# Reading a nanobody interface on a Roadblock/LAMTOR2 protein

A glutamate on a β-strand offers a binder two kinds of grip: a negatively charged side chain and a backbone available for hydrogen bonding. It belongs to our target, a Roadblock/LAMTOR2 domain-containing protein from Candidatus Manganitrophaceae bacterium.

Target sequence: MTFQEHMDDVVKRVDGLAGAAIADSDGIIVEEYTNDTAVDLSMLVAEYGTLWSVAKQAGLACELGTASEFTIFTDKSILVLRMIKTGYFIVFVIHSEKSFGKARFYARIVAEDLVESLGL

Starting nanobody (VHH): QVQLQESGGGLVQAGGSLRLSCAASGIIENVKGAAWYRQTPGKQRERIAIITSSGRTVYVDSVKGRFTISRDDAKNTMYLQMNSLIPEDTAVYYCNLQQRVGKFLHHFWGRGTQVTVSS

Co-folded model of the target and the binder:
């Protein structure tokens, strides 16, 4: 399935989904879904994408393996970041805590399906 | 829809410079970024430089310090200044414009321009 096909389904199932993006390791968006234009997905992936390298170094030091997922609760939003493949991640931005479980579930499903379709 | 036209390619000696241009026409709105890609025969097209709508630039390591992406919003034109060219830079160069159309990001492509760097 394409990213758009996935998001057409996800938006129906995850209430309060403000946006979604696939970004590379440089924090550049490859795919984008925007429901709330007040959310700057480009800035978000550039800034929060830096967490992957920090987690990688921490995982090496602590011998805990590779991080695959972050959940970040802010005053305004919940961010779900999930690694698709080394160098690529997906993010969902939601405005409702009630939707967190579904957002996390669908981020995993979409990420797992897109591994082959990204040609990486 | 947007239409993109590259220009400025050609033959140049190693160590030389070229400046590529990409003129955009048609519907130009909700632009999220503009990029240059290149492709050699038998390989996939690779993004070598991008400039986002906020002006942030990112380059692949092989071109950092030699290539500069820029844009002129008044002319709807993007540029790639290529300095210190080496034979490995020989490729077809494509401009790419990233626009949000509806709720999704769409990529639009030019036809490409050949750059050949002789040793």

Every structure and outcome here is computed, with no binding measurement behind it. Residues are numbered sequentially along each chain, not by an antibody scheme.

That glutamate is Glu32. At the start, it forms a salt bridge with the binder's Lys32, in CDR1. The binder's CDR3 runs along the target's Val30 to Asn35 and reaches a helix bearing Phe3, Gln4 and Met7. CDR2 and the framework residue Arg47 meet the target loop from Asp24 to Ile28.

Each mutant is made from, and compared with, the working design, meaning the best one so far.

## R100Y

What happens when tyrosine replaces Arg100 in the binder's CDR3?

Prediction: The mutant is a poorer predicted binder. Arg100 rests against the target's Thr34, whereas the tyrosine version cannot be placed reliably. A flexible, positive side chain may suit the surroundings of the target's Glu32 better than a neutral ring.

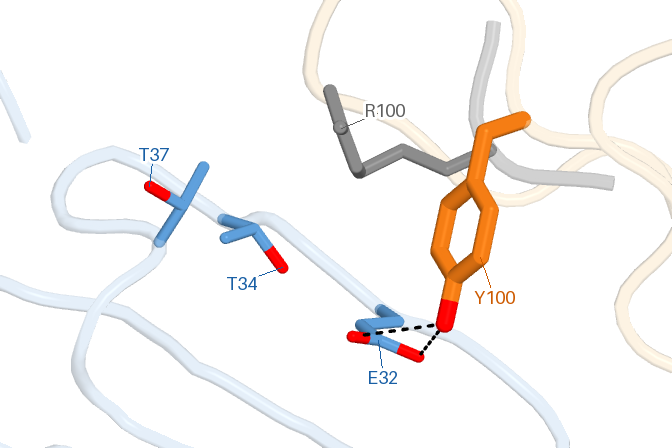
R100Y beside the target's Glu32, Thr34 and Thr37, with the old side chain gray, the new one orange and target residues blue. Only one of the repeated predictions is pictured each time, with dashes for its possible hydrogen bonds; the discussion ignores those that don't recur across predictions.

## K103R

Does it matter whether lysine or arginine supplies the charge at CDR3 position 103?

Prediction: The two come out about level, and lysine stays. Both lie against the target's Tyr33 and Thr34, make a backbone hydrogen bond with Thr34 and bond to Asn35. Arginine also presses against Asn35, to no evident benefit.

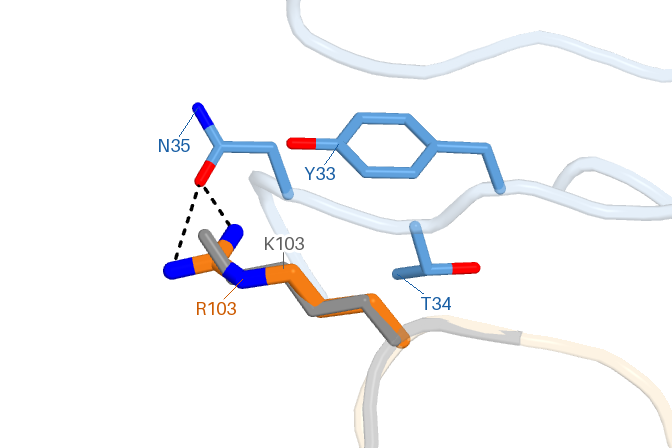
K103R with the target's Tyr33, Thr34 and Asn35.

## L105I

How does the binder respond when Leu105 in CDR3 becomes its isomer, isoleucine?

Prediction: The substitution is predicted to be severely damaging. Leucine touches the target's Glu32 and pairs with it backbone to backbone, but isoleucine yields no dependable arrangement. Moving the branch closer to the main chain may crowd that pairing.

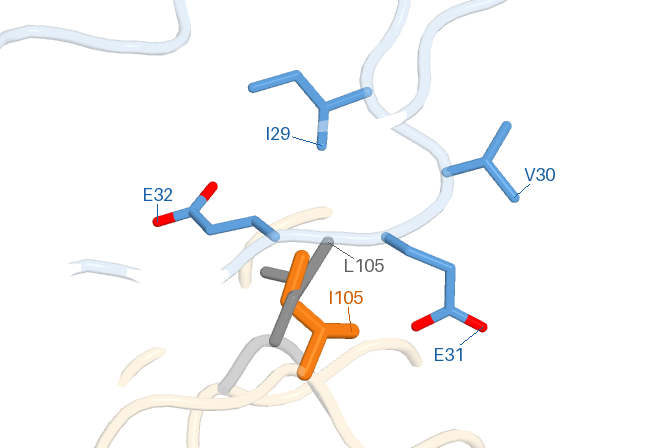
L105I near target residues Ile29 through Glu32.

## F104W

What comes of enlarging the binder's Phe104, in CDR3, to tryptophan?

Prediction: The change is predicted to be tolerated, without a gain, so phenylalanine remains. Either ring nestles against the target's Phe3, Gln4, Met7 and Tyr33. This largely hydrophobic patch between helix and strand appears to have room for both.

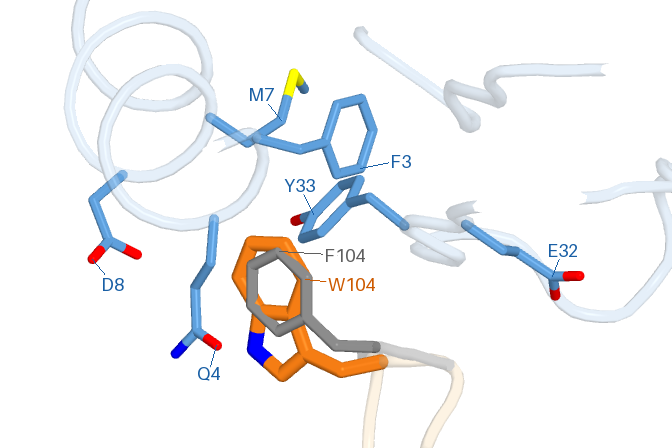
F104W among the target's Phe3, Gln4, Met7 and Tyr33.

## V58G

What if Val58 in the binder's CDR2 becomes glycine?

Prediction: This mutant comes out far behind. Valine covers Asp26 and Ile28 in the target loop, and without it the modelled placement becomes uncertain. Glycine removes the side chain and loosens the backbone, either of which could contribute.

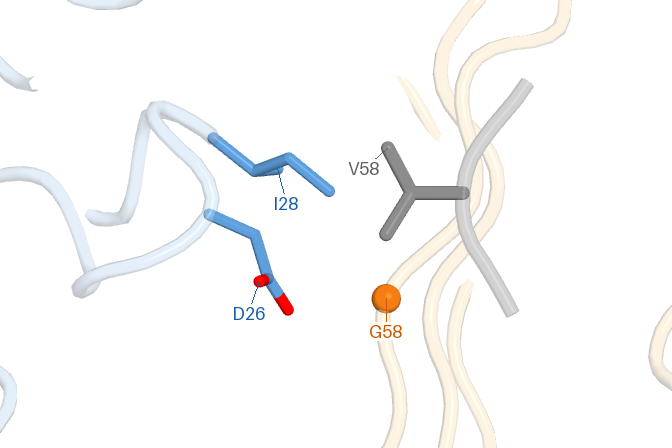
V58G opposite the target's Asp26 and Ile28.

## V58S

How does the small, polar serine compare with valine at the same position?

Prediction: It is inferior by the score, though the drop is smaller than with glycine. No trustworthy fit replaces valine's contacts with the target's Asp26 and Ile28. Together, the two mutants suggest that nonpolar bulk is useful here.

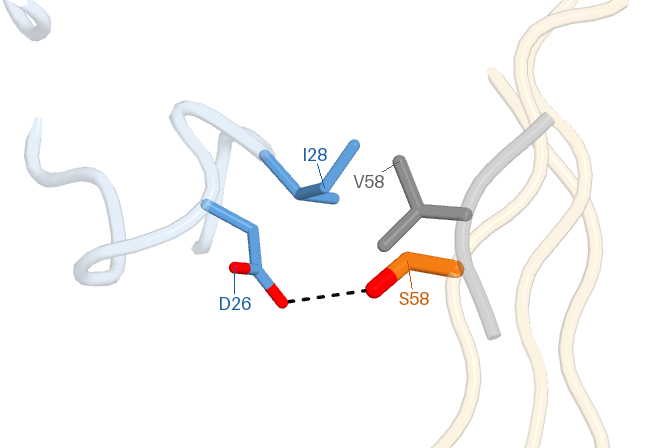
V58S alongside the target's Asp26 and Ile28.

## I50T

What follows when threonine replaces the binder's Ile50, also in CDR2?

Prediction: The score is essentially unchanged, and the working design keeps isoleucine. Both residues touch the target's Ile28. Threonine retains a branched shape and a methyl group, which may be all this contact requires.

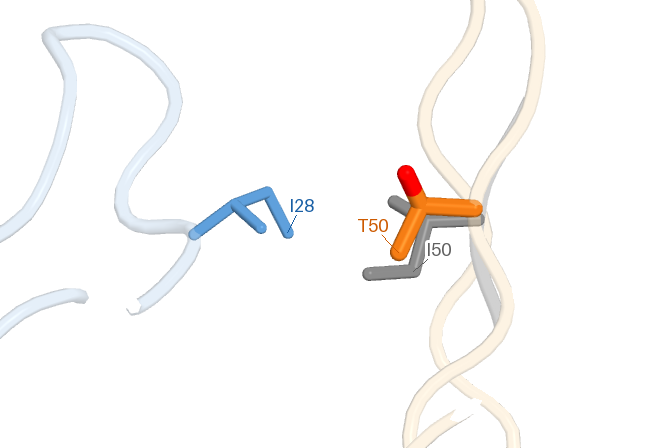
I50T next to the target's Ile28.

## K32Y

What is the effect of exchanging the binder's Lys32, in CDR1, for tyrosine?

Prediction: The mutant comes out ahead and becomes the working design. Lysine's salt bridge with the target's Glu32 is gone, but tyrosine lies against the target's Ile29 and Ser42 and hydrogen-bonds to the Ile29 backbone. Meanwhile, the binder's Arg100 now contacts Glu32 and forms its own salt bridge there. The benefit plausibly comes from adding the ring's contacts while another residue takes over the charge pairing.

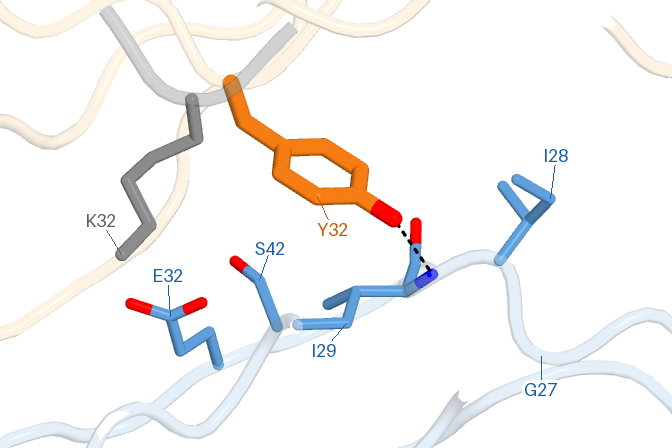
K32Y with the target's Ile29, Glu32 and Ser42.

## Y32M

How does flexible methionine fare in place of the binder's new Tyr32?

Prediction: The result is a much poorer predicted binder. Tyrosine's contacts with the target's Ile29 and Ser42 vanish, and methionine finds no lasting partner. The binder's Arg100 also shifts its packing from the target's Glu32 to Thr34. Hydrophobicity alone seems insufficient here.

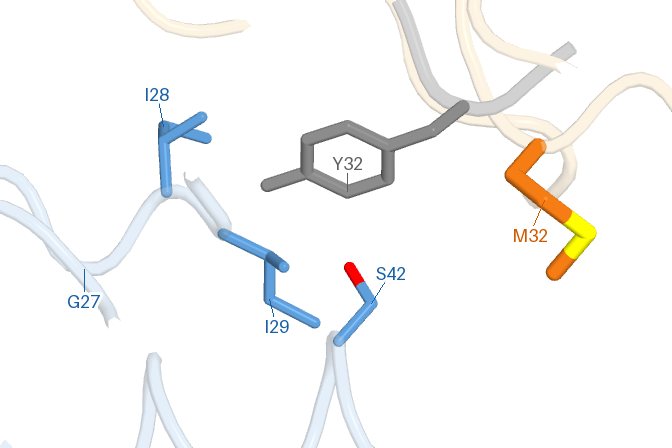
Y32M near the target's Ile28, Ile29 and Ser42.

## L105A

Back in CDR3, what does shortening Leu105 to alanine do?

Prediction: The mutant is far inferior by the score. Leucine's packing and backbone bond with the target's Glu32 give way to an unresolved fit. Alanine has the same backbone groups, so leucine's side chain may help hold them in position.

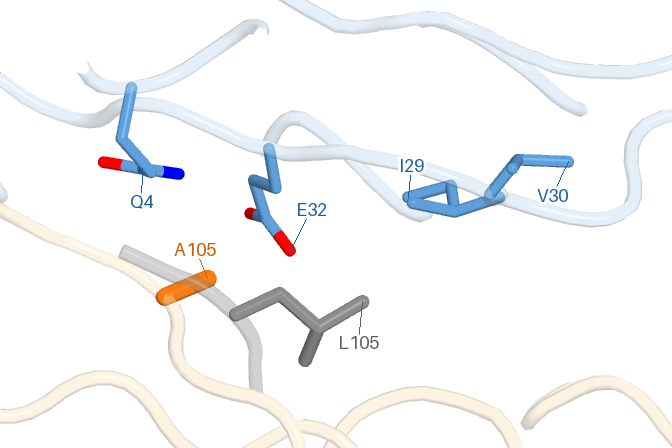
L105A with the target's Gln4, Ile29, Val30 and Glu32.

## Y32N

What if the binder's Tyr32 becomes asparagine, another hydrogen-bonding residue?

Prediction: Asparagine falls well behind tyrosine. It makes a hydrogen bond to the target's Ser42, but loses the bond to the Ile29 backbone and the packing against both residues. Taken with methionine, this suggests that tyrosine's value lies in combining reach, a flat ring and a polar tip.

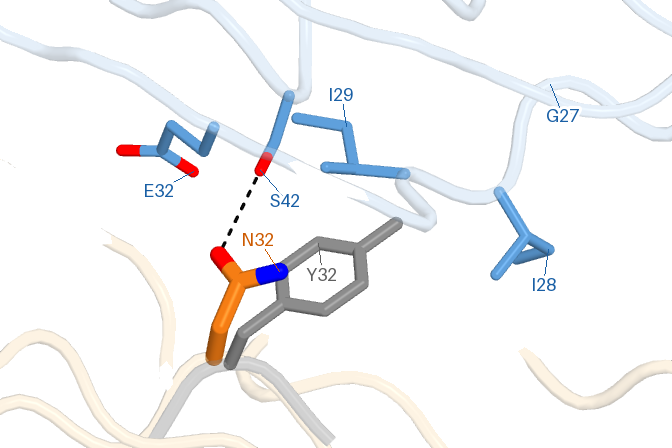
Y32N beside the target's Ile29, Glu32 and Ser42.

## L105K

How does a positively charged lysine serve in place of the binder's Leu105?

Prediction: Heavy damage is predicted. Since leucine touches the target's Glu32, one might expect lysine to form a salt bridge, but no convincing bound arrangement emerges. A nearby opposite charge does not guarantee a useful pairing.

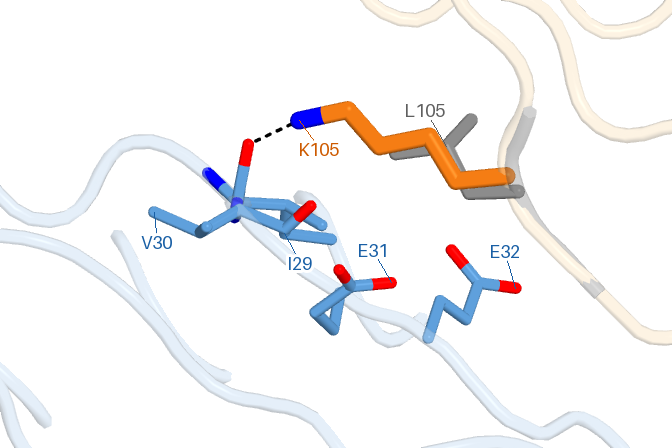
L105K alongside target residues Ile29 through Glu32.

## L105Y

And what about an aromatic residue, tyrosine, for Leu105?

Prediction: This mutant trails the working design by a wide margin. Its position is too uncertain to tell whether leucine's contacts with the target's Glu32 survive. The ring may be too bulky for a spot that seems tuned to leucine's shape.

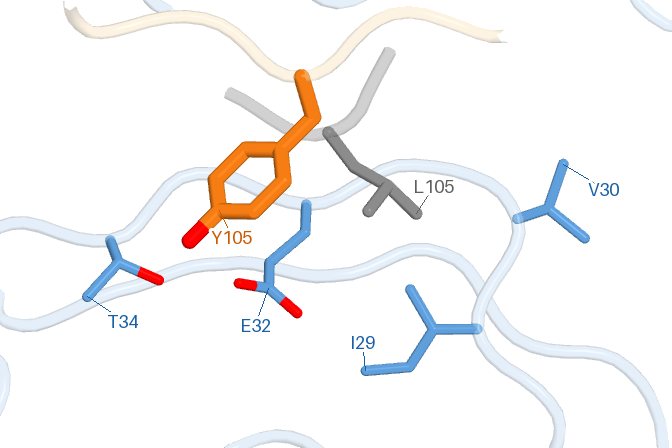
L105Y laid onto the earlier design's pose, with the target's Ile29, Val30, Glu32 and Thr34.

## K103Q

What happens when the binder's Lys103 becomes neutral glutamine?

Prediction: Predicted binding is much poorer. Lysine engages the target's Tyr33, Thr34 and Asn35, while the glutamine mutant has no well-defined placement. The lost charge or the altered shape could matter, but the contacts do not settle which.

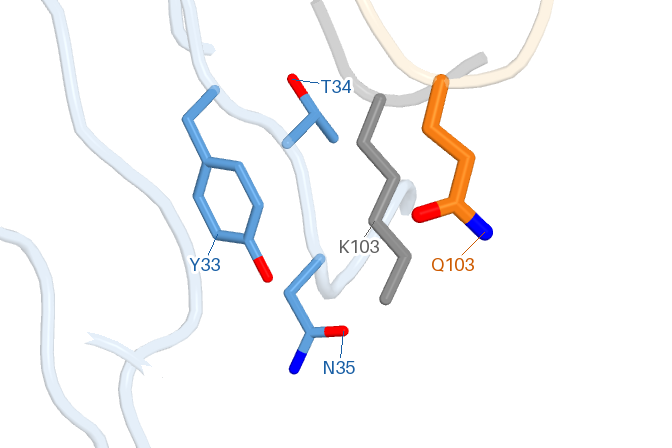
K103Q overlaid on the earlier design's pose, with the target's Tyr33, Thr34 and Asn35.

## F104I

How does aliphatic isoleucine compare with the binder's aromatic Phe104?

Prediction: By the score, it is greatly inferior. Phenylalanine spans the target's Phe3, Gln4, Met7 and Tyr33, but no contacts can be assigned with confidence to isoleucine. Since tryptophan is tolerated, the patch probably favors a broad ring over a compact hydrophobic group.

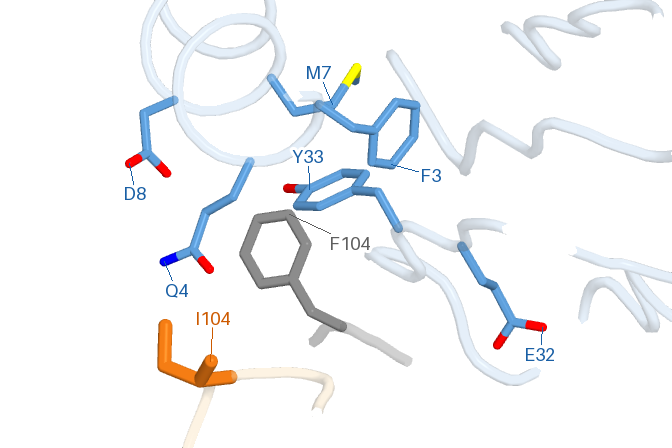
F104I placed on the earlier design's pose, among the target's Phe3, Gln4, Met7 and Tyr33.

## K103H

What does histidine do in place of the binder's Lys103?

Prediction: The substitution is predicted to be advantageous, and it joins K32Y in the working design. Histidine keeps the contact with the target's Tyr33 and the backbone pairing with Thr34, and adds a hydrogen bond to the Thr34 backbone. Packing against Thr34 and the bond to Asn35 are lost, as is the packing of the binder's Leu105 against Glu32.

Histidine is usually mostly uncharged at neutral pH, so charge alone is unlikely to explain this position. Its rigid ring may present a hydrogen-bonding group more precisely than glutamine, lysine or arginine can.

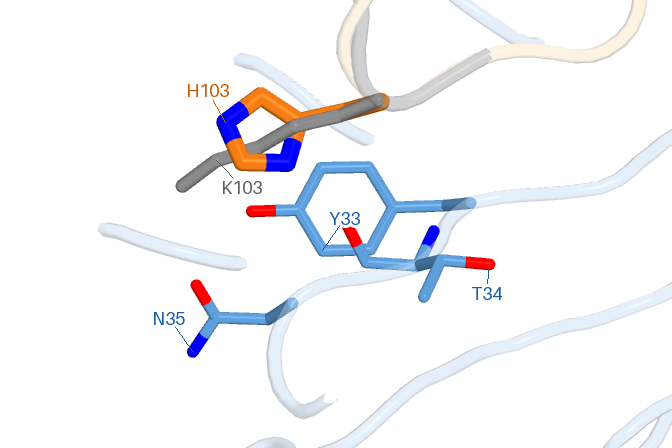
K103H next to the target's Tyr33, Thr34 and Asn35.

## F104G

With histidine next door, what follows from changing the binder's Phe104 to glycine?

Prediction: The mutant lands far behind. No side chain remains to meet the target's Phe3, Gln4, Met7 and Tyr33, and the binding geometry is left in doubt. This again points to a need for the ring.

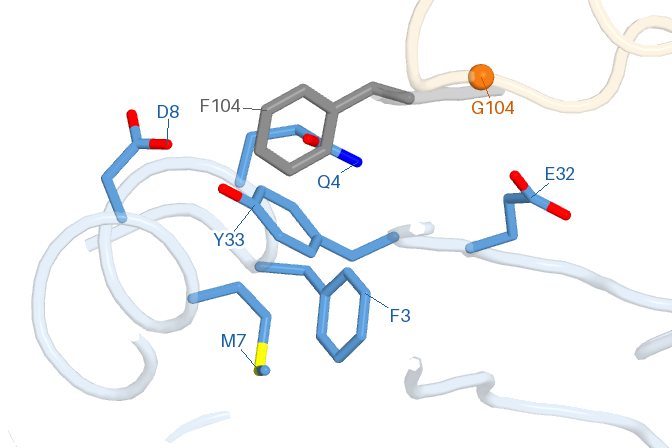
F104G with the target's Phe3, Gln4, Met7 and Tyr33.

## F104P

How does proline, with its constrained backbone, fare in place of Phe104?

Prediction: It makes a far poorer predicted binder. Phenylalanine's contacts with the target's helix and Tyr33 have no reliable counterpart in this mutant. Proline's small ring probably cannot cover the patch, and it may also distort CDR3 between the residues that pair with the target's backbone.

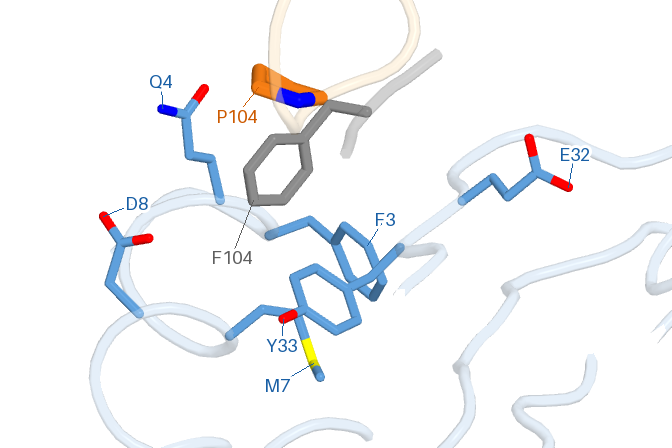
F104P superimposed on the earlier design's pose, near the target's Phe3, Gln4, Met7 and Tyr33.

## K32Y+K103H

The best design overall carries K32Y+K103H. It comes out far ahead of the starting nanobody in the prediction, although confidence in its modelled interface is only moderate.

Final sequence: QVQLQESGGGLVQAGGSLRLSCAASGIIENVYGAAWYRQTPGKQRERIAIITSSGRTVYVDSVKGRFTISRDDAKNTMYLQMNSLIPEDTAVYYCNLQQRVGHFLHHFWGRGTQVTVSS

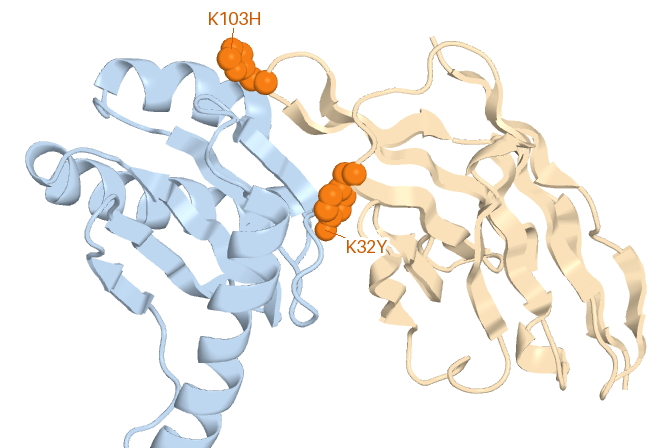
The whole final complex, with the target pale blue, the binder pale orange and the K32Y+K103H side chains as orange spheres.

So what does this target want from a binder? The predictions favor a CDR3 that pairs with the backbone of the target's Glu32 and Thr34. Within it, histidine does best at position 103, while lysine and arginine are comparable with each other. Position 104 calls for phenylalanine or tryptophan against the target's helix and Tyr33, and position 105 prefers leucine to every alternative tried.

Around that segment, they favor the binder's Tyr32 against the target's Ile29 and Ser42, and its Arg100, which in the final model bonds to both Glu32 and Ser42. Over the target's Ile28, binder position 58 prefers valine, while position 50 accepts isoleucine or threonine. The binder's Arg47 pairs with the target's Asp24, and its Arg56 bonds to the backbone of Asp26 and Gly27, though no mutant tests either arginine.

The predictions argue against glycine or serine at binder position 58, methionine or asparagine at 32, tyrosine at 100 and glutamine at 103. They also warn against removing the aromatic ring at 104 or reshaping Leu105, even by a step as small as isoleucine.